The binder covered a mostly helical face of KIF-binding protein from Echinostoma caproni, where a strip of leucines and aromatic side chains ran between arginines and a few acidic residues. The starting design was a 64-residue minibinder of three helices.

Target sequence, possibly a single domain of the protein: MNKESSKASLHYARKANQLAKRALTTFDEFLSTFVRTPGQQNSQKPRKFAEDEIRPVMLAHFYSARLHSRLITVNPNEYIRNITRSLAEYRIVVSIVENHVQYHPRSPVQNAEELKIARDMCNLLPVRLTRLARGEPIAAVNA

Starting binder: MYEEKLRRAEELLMRIIDGIASEEDREEFKRIMREYGSDPRLAGKAREELLKKAYERFERELDE

Here is the predicted structure of the unmutated complex.
Amino acid sequence: MNKESSKASLHYARKANQLAKRALTTFDEFLSTFVRTPGQQNSQKPRKFAEDEIRPVMLAHFYSARLHSRLITVNPNEYIRNITRSLAEYRIVVSIVENHVQYHPRSPVQNAEELKIARDMCNLLPVRLTRLARGEPIAAVNA
Amino acid sequence: MYEEKLRRAEELLMRIIDGIASEEDREEFKRIMREYGSDPRLAGKAREELLKKAYERFERELDE
């Protein structure tokens, strides 16, 4: 009973880790397509995105954050890693959009639903990590 | 055709997601996506559509 349950849980955890790796690779590959305009950006300056680039870049990070949040329940053995990864990606969403709006204050991206969600998650996820560090069970923290 | 290139880019993206894309497939995908950058009004929309499809594919896999 316990060994068979442990083997099934390990199988699902491996599949979830494979999916996370594939998703990160896919979104990273997609993001690399935005680094082809020489002379506008270099590695020594903050990245600025054109108005037609900002929403896809935001979404790549937003979707990565959401997938990692979904993986918390599928792969609870890696919950701290998945929460930390999700939080990092939501923080990138907020950071790149707020930087963009400084230079493009009329950009409609500032009203994006994804940005609103990312801001909420940036407030929520650190609290969840603190509660987990105090020993609260995952089910109580994710409720 | 622009629609033909989007359809090809989607096909290549699905190969990337499934882990069966060759190096040539990945380079073709990047070339098509950079080619979209020559039309800023269409480039963002096409990229957003492809990202949404990739996310939906991963989300379906989680649910299965």

All structures and outcomes here were computed, and none was measured in an assay. Each mutant was made from the incumbent, the best design so far, and compared with it.

## Mutant 1: I16M, I17A

On a quick pass, I16M with I17A seemed to help predicted binding. In the binder's first helix, Ile16 had only grazed the target's Thr26, whereas Met16 made a backbone hydrogen bond to it and packed against the target's Glu29. Ala17 gave up isoleucine's packing on Thr26 but kept the backbone hydrogen bond to the target's Arg22. Methionine's longer reach may have helped, though neither mutation was tested alone. This mutant became the incumbent.

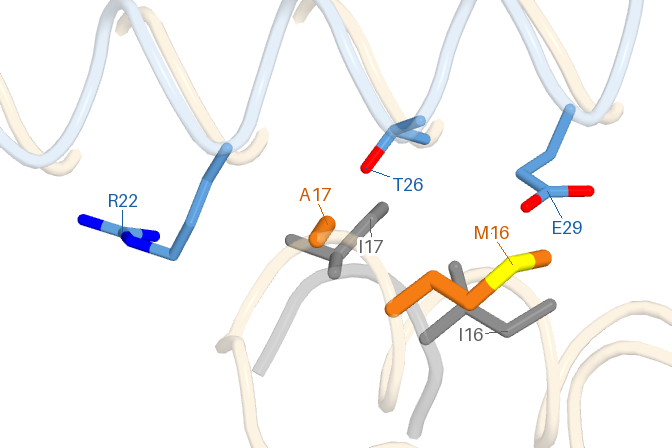
I16M and I17A beside the target's Arg22, Thr26 and Glu29, with old side chains in gray, new ones in orange and target residues in blue. In every panel, a dashed line is a polar contact in that particular model; the discussion ignores those that don't recur across predictions.

## Mutant 2: Y55F, F58V

The predicted outcome of Y55F and F58V for target engagement was a loss. In the binder's third helix, Phe58 had touched the target's Leu19, Arg22, Ala23, Thr26, Phe27 and Leu67, but Val58 reached only Ala23. Phe55, lacking tyrosine's hydroxyl, traded the target's Leu67 for Phe27. Valine probably left a largely nonpolar hollow underfilled.

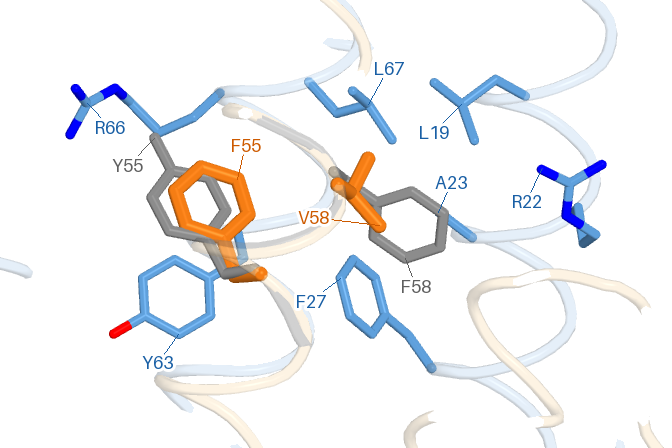
F58V and Y55F among the target's Leu19, Ala23, Phe27, Tyr63 and Leu67.

## Mutant 3: R47L, E48N, F58Q

Were the binder to take on R47L, E48N and F58Q, the model indicated, binding would fall sharply. The complex could no longer be placed reliably. In the incumbent's third helix, Arg47 lay on the target's Phe30, Phe34 and Pro56, and Glu48 formed a salt bridge with the target's Arg55. Removing both charges while putting a polar amide in the Phe58 hollow plausibly disturbed both ends of the interface.

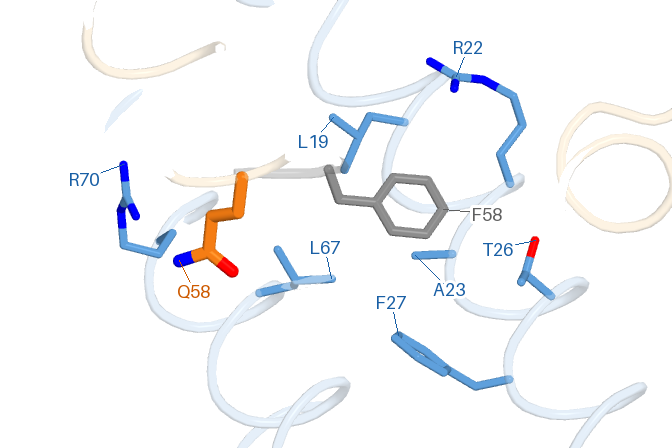
F58Q, laid onto the earlier design's pose, near the target's Leu19, Ala23, Phe27 and Leu67.

## Mutant 4: L13I, F29Q, Y55K

A first look at L13I, F29Q and Y55K suggested heavy damage to predicted binding, and the pose became uncertain. The binder's Leu13, Phe29 and Tyr55 had rested, respectively, on the target's Thr26, its Phe30, and its Tyr63, Arg66 and Leu67. Losing the aromatic rings, and bringing lysine's positive charge toward Arg66, were possible causes.

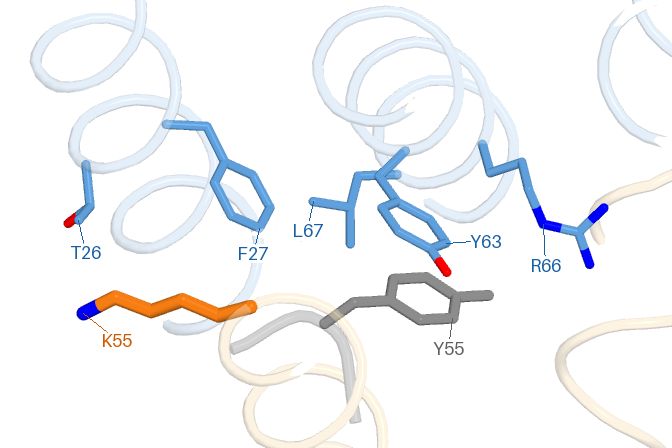
Y55K near the target's Tyr63, Arg66 and Leu67.

## Mutant 5: M33I, K52M, Y55I

For M33I, K52M and Y55I, the computed outcome was a large loss of engagement. Ile33, in the second helix, still met the target's Thr33, and Met52 found the target's Leu59. Ile55 touched the target's Phe27 and Tyr63 but missed Arg66 and Leu67. Despite new salt bridges elsewhere, the binder's Leu51 and Phe58 also lost packing, suggesting that a short branched side chain replaced tyrosine poorly.

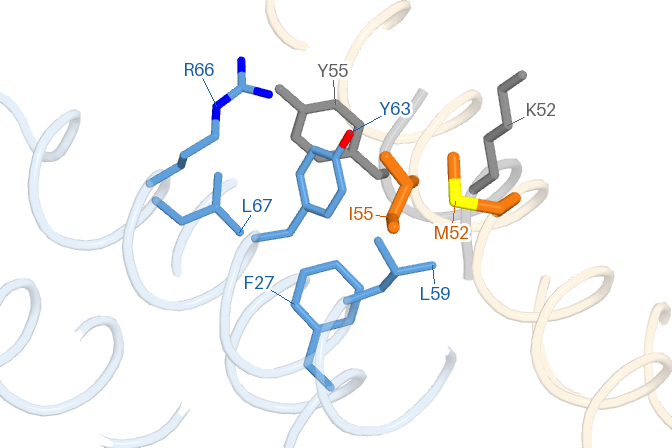
Y55I and K52M near the target's Phe27, Leu59, Tyr63, Arg66 and Leu67.

## Mutant 6: K30E, E59R

With K30E and E59R, the binder would be expected to bind far more weakly. The binder's Lys30 had paired with the target's Glu29, and its Glu59 with the target's Arg70. Both salt bridges disappeared, and Arg59 sat close to Arg70, where like-charge repulsion was a likely penalty.

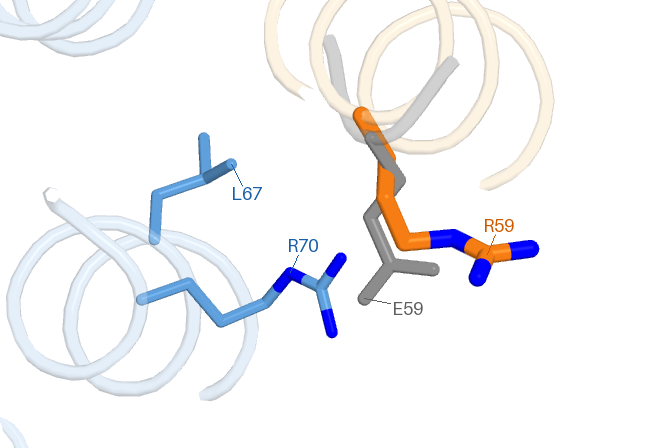
E59R beside the target's Leu67 and Arg70.

## Mutant 7: L13N, P40R, E48D

A quick pass on L13N, P40R and E48D showed predicted binding badly hurt. Asn13 all but lost leucine's contact with the target's Thr26, while loop position 40 remained at the fringe of the target's Asp52. Asp48 kept the salt bridge to the target's Arg55 but fell short of Pro56. The shorter reach at 48 or the polar side chain at 13 may have been responsible.

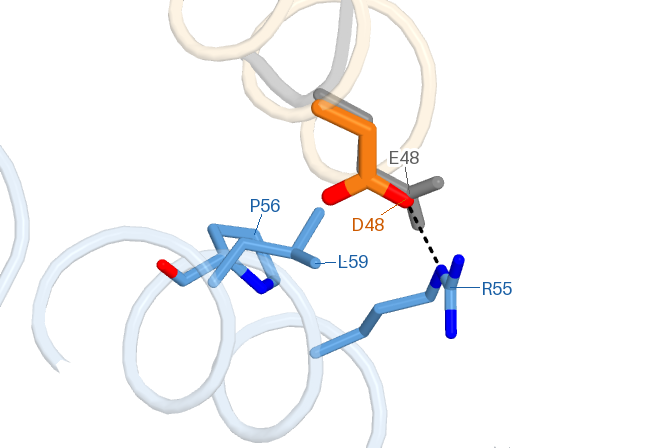
E48D against the target's Arg55, Pro56 and Leu59.

## Mutant 8: M33N, P40K, E48L

The modelled outcome of M33N, P40K and E48L was a steep loss. Asn33 added a hydrogen bond to the target's Thr33, and Lys40, like proline, hardly met the target. Leu48 preserved the packing on the target's Arg55, Pro56 and Leu59 but could not form the salt bridge. Together with the aspartate result, this hinted that position 48 needed both length and negative charge.

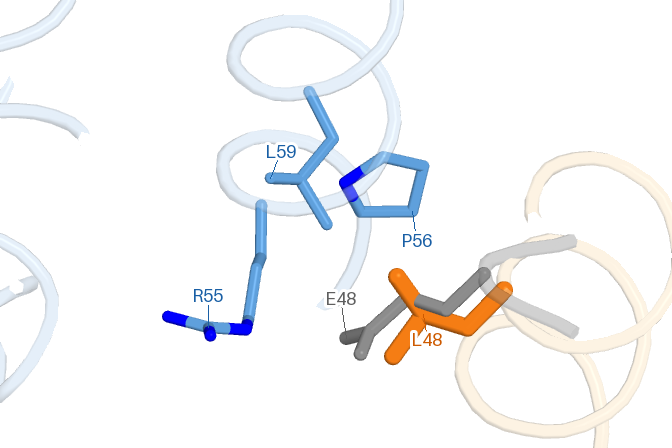
E48L against the target's Arg55, Pro56 and Leu59.

## Mutant 9: F29H, L62Y

Were F29H and L62Y adopted, predicted binding would drop severely. No dependable arrangement of the chains emerged. The binder's Phe29 had packed on the target's Phe30, and Leu62, near the binder's C-terminus, on the target's Leu19. Histidine may have been too polar or tyrosine too bulky, but no new contacts were available to tell.

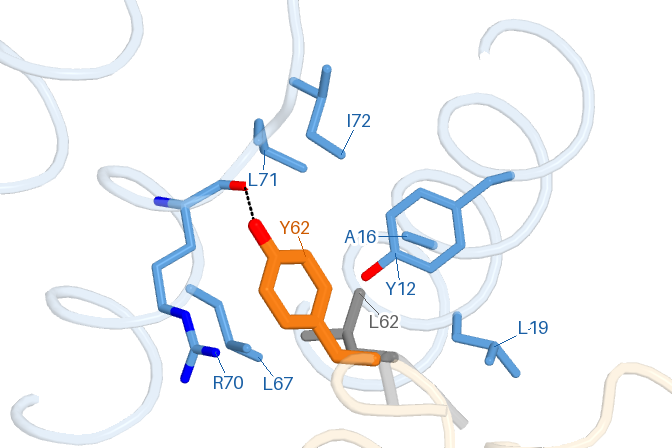
L62Y near the target's Tyr12, Leu19, Leu67, Arg70 and Leu71.

## Mutant 10: L50K, F58E, L62R

At a glance, L50K, F58E and L62R seemed very harmful to predicted binding, and the model could not settle on a pose. The binder's Leu50 had only brushed the target's Phe30, but its Phe58 and Leu62 had covered the surface around the target's Leu19. Burying charges against that nonpolar patch was probably costly.

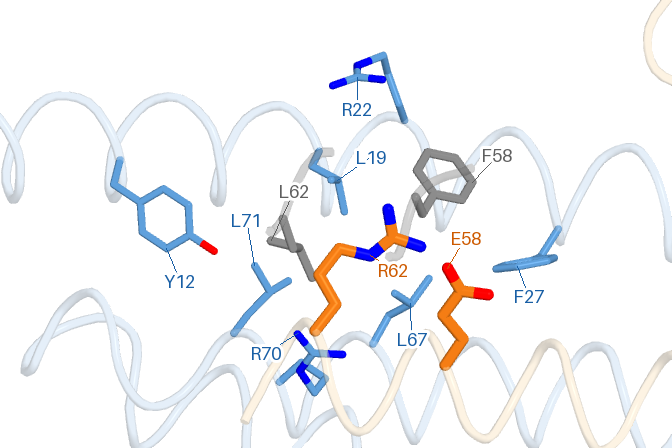
F58E and L62R, laid onto the earlier design's pose, near the target's Leu19, Phe27, Leu67 and Arg70.

## Mutant 11: G44S, L51A

The predicted outcome of G44S and L51A was an improvement. In the third helix, Ser44 packed on the target's Asp52, which glycine had scarcely reached. Ala51 retained the target's Phe30 and Tyr63 while shedding leucine's contacts with Phe27, Pro56, Leu59 and Ala60.

Nearby, the binder's Arg47 gained a hydrogen bond to the backbone of Asp52, its Lys52 met Tyr63, and its Ala54 met Phe27. The smaller residue may have let the helix seat better, although serine's share could not be separated. This mutant became the incumbent.

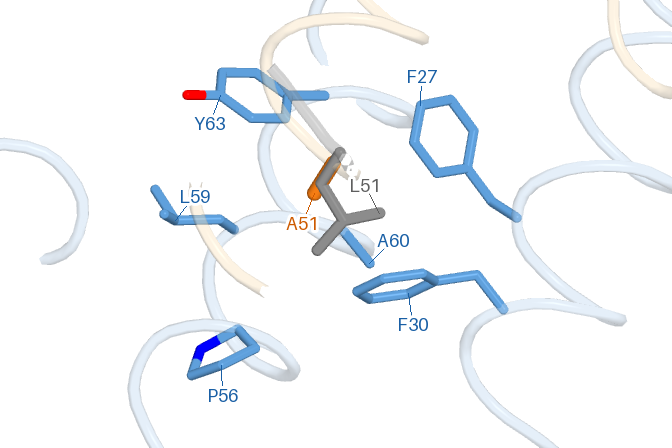
L51A among the target's Phe27, Phe30, Pro56, Leu59, Ala60 and Tyr63.

## Mutant 12: M16I, E61L

If the binder carried M16I and E61L, binding would be expected to weaken. Ile16 kept its packing but lost the backbone hydrogen bond to the target's Thr26. Leu61, late in the third helix, stayed on the target's Leu19 and gained a backbone hydrogen bond to its Lys15, but forfeited the salt bridge with Arg22. The polar contacts lost apparently outweighed those gained.

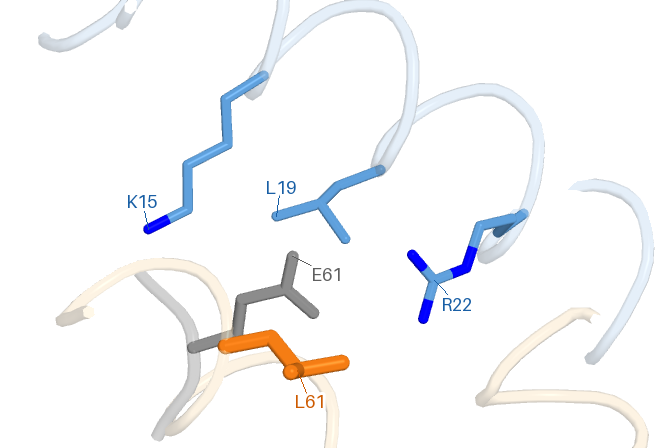
E61L beside the target's Lys15, Leu19 and Arg22.

## Mutant 13: L13K, M16Y, D63Q

A quick pass on L13K, M16Y and D63Q pointed to much poorer predicted binding. Tyr16 hydrogen-bonded to the target's Glu29, but both it and Lys13 left the target's Thr26. Gln63 abandoned aspartate's salt bridge with the target's Arg70. The binder's Ala17 also lost its bond to the target's Arg22, so the first helix had probably loosened.

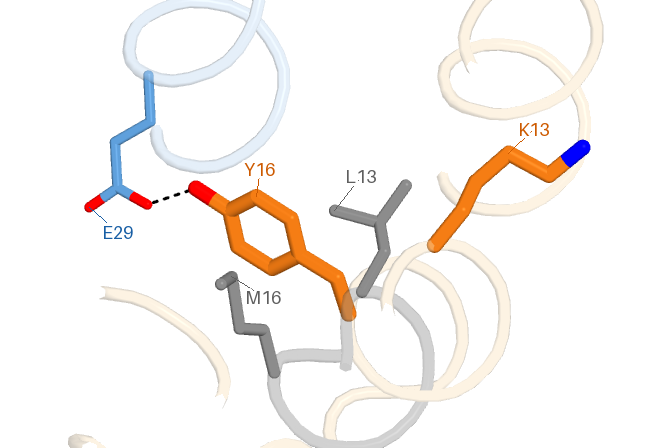
M16Y and L13K with the target's Glu29, the old binder laid onto the new pose.

## Mutant 14: R47A, Y55P

The computed outcome of R47A and Y55P was a major loss, with the binder's placement left in doubt. Alanine was too short to reproduce arginine's contacts with the target's Phe30, Phe34, Asp52 and Pro56. Proline removed the ring that had lain on the target's Tyr63 and Leu67 and, lacking a backbone NH, may have kinked the third helix.

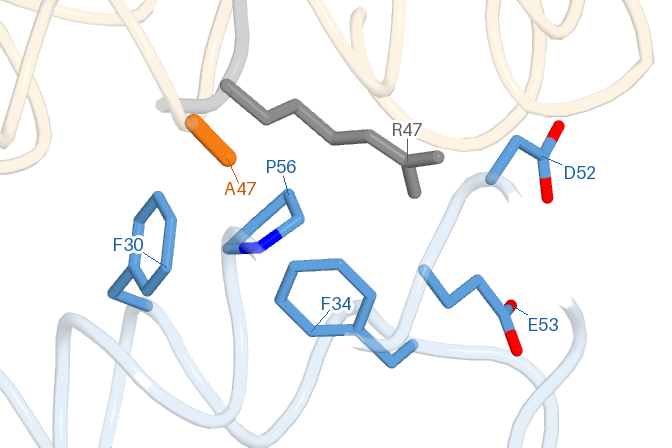
R47A, laid onto the earlier design's pose, near the target's Phe30, Phe34, Asp52 and Pro56.

## Mutant 15: M16Y, R47A, Y55P

Were M16Y combined with R47A and Y55P, predicted binding would again fall far below the incumbent's. The pose stayed unresolved. Replacing the methionine that had met the target's Thr26 and Glu29 did not rescue the other mutations, and little could be learned about tyrosine itself.

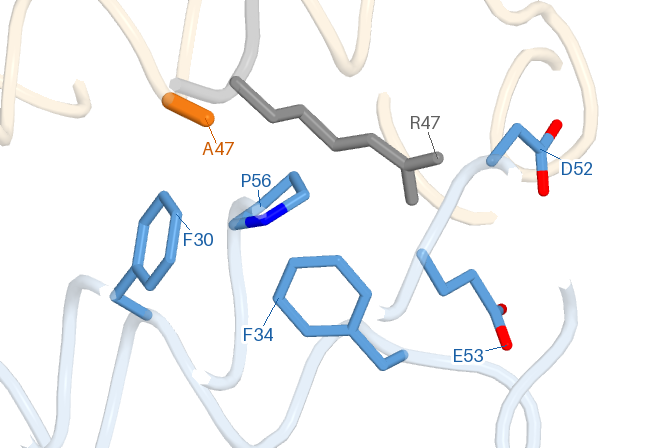
R47A in this mutant, laid onto the earlier design's pose, with the target's Phe30, Phe34, Asp52 and Pro56.

## Mutant 16: M1S, Y36L, E59W

On first inspection, M1S, Y36L and E59W seemed to help predicted binding. Binder positions 1 and 36 had no lasting target contact before or after. Trp59 surrendered the salt bridge to the target's Arg70 but still packed on Arg70 and Leu67. The binder's Leu62 also gained the target's Leu71, and its Arg47 formed a salt bridge with the target's Asp52.

A broad, neutral indole can cover leucine and lie along arginine without the repulsion inferred for E59R. That may explain the gain, though indirect effects of the other mutations remained possible. This mutant became the incumbent.

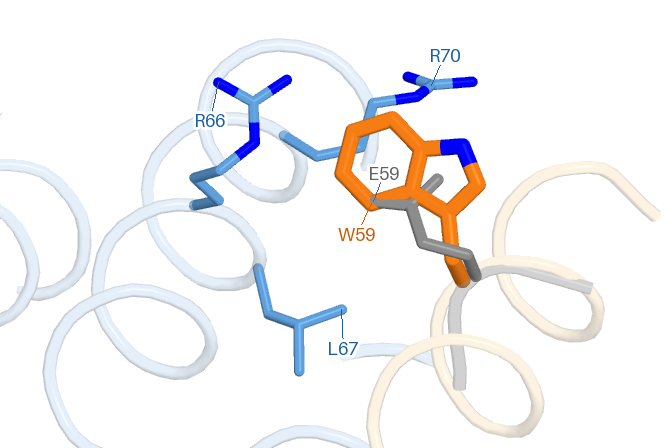
E59W beside the target's Arg66, Leu67 and Arg70.

## Mutant 17: R47M, F58M

The predicted outcome of R47M and F58M for engagement was a loss. Met47 kept the packing on the target's Phe34 and Pro56 but lost the hydrogen bond and salt bridge to its Asp52. Met58 kept phenylalanine's contacts except the target's Arg22. Methionine thus appeared to supply nonpolar bulk without replacing arginine's polar tip or the ring's flat face.

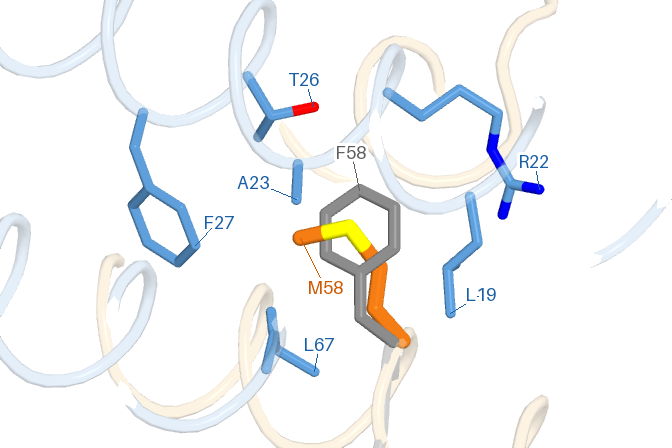
F58M among the target's Leu19, Arg22, Ala23, Thr26, Phe27 and Leu67.

## Mutant 18: P40A, D63T

Were the binder to take on P40A and D63T, the modelled result would be weaker binding. Ala40 lost a marginal contact with the target's Asp52, and Thr63 barely reached the target's Arg70. The missing salt bridge was the likelier cause, though removing proline could also have loosened the binder's loop.

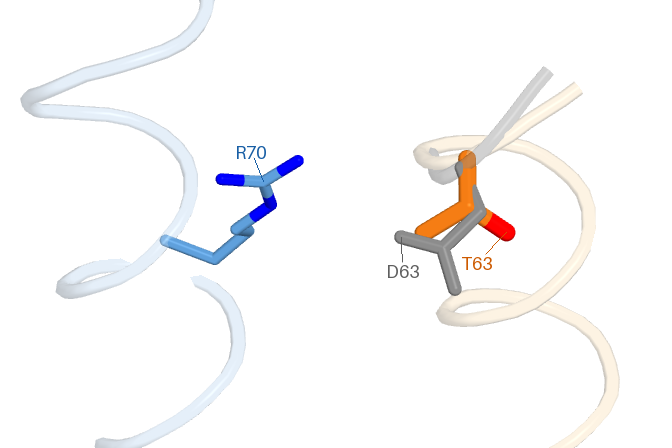
D63T beside the target's Arg70.

## Final design and target preferences

Mutant 16 was the best overall, carrying M1S, I16M, I17A, Y36L, G44S, L51A and E59W. Its predicted binding was far better than the starting design's, and its interface was modelled with confidence.

Final binder: SYEEKLRRAEELLMRMADGIASEEDREEFKRIMRELGSDPRLASKAREELAKKAYERFWRELDE

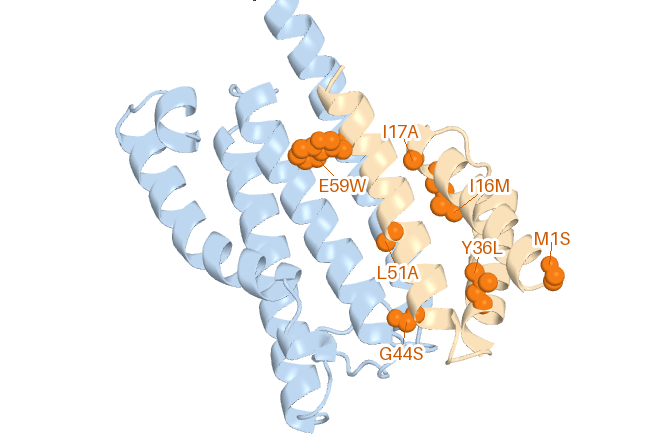
The final complex, with the target in pale blue, the binder in pale orange and side chains that differ from the start as orange spheres.

Because mutations always came in groups, preferences at single positions were inferences. The predictions favored a third helix presenting large aromatics: Phe58 between the target's Leu19, Phe27 and Leu67, Tyr55 on its Tyr63 and Arg66, and Trp59 on its Leu67 and Arg70. The binder's Leu62 extended this nonpolar cover, while small residues at 44 and 51 suited the stretch from the target's Asp52 to Tyr63. In the other helices, the favored residues were Leu13 and Met16 at the target's Thr26, a small Ala17, and Phe29 and Met33 on the target's Phe30 and Thr33.

Around that core, the predictions favored complementary charges: the binder's Arg47 against the target's Asp52, and its Glu48, Glu61 and Asp63 against the target's Arg55, Arg22 and Arg70, respectively. They disfavored neutralizing those binder residues, shrinking or charging the side chains at 55 and 58, placing a positive charge at 59, and putting proline in the middle of the third helix.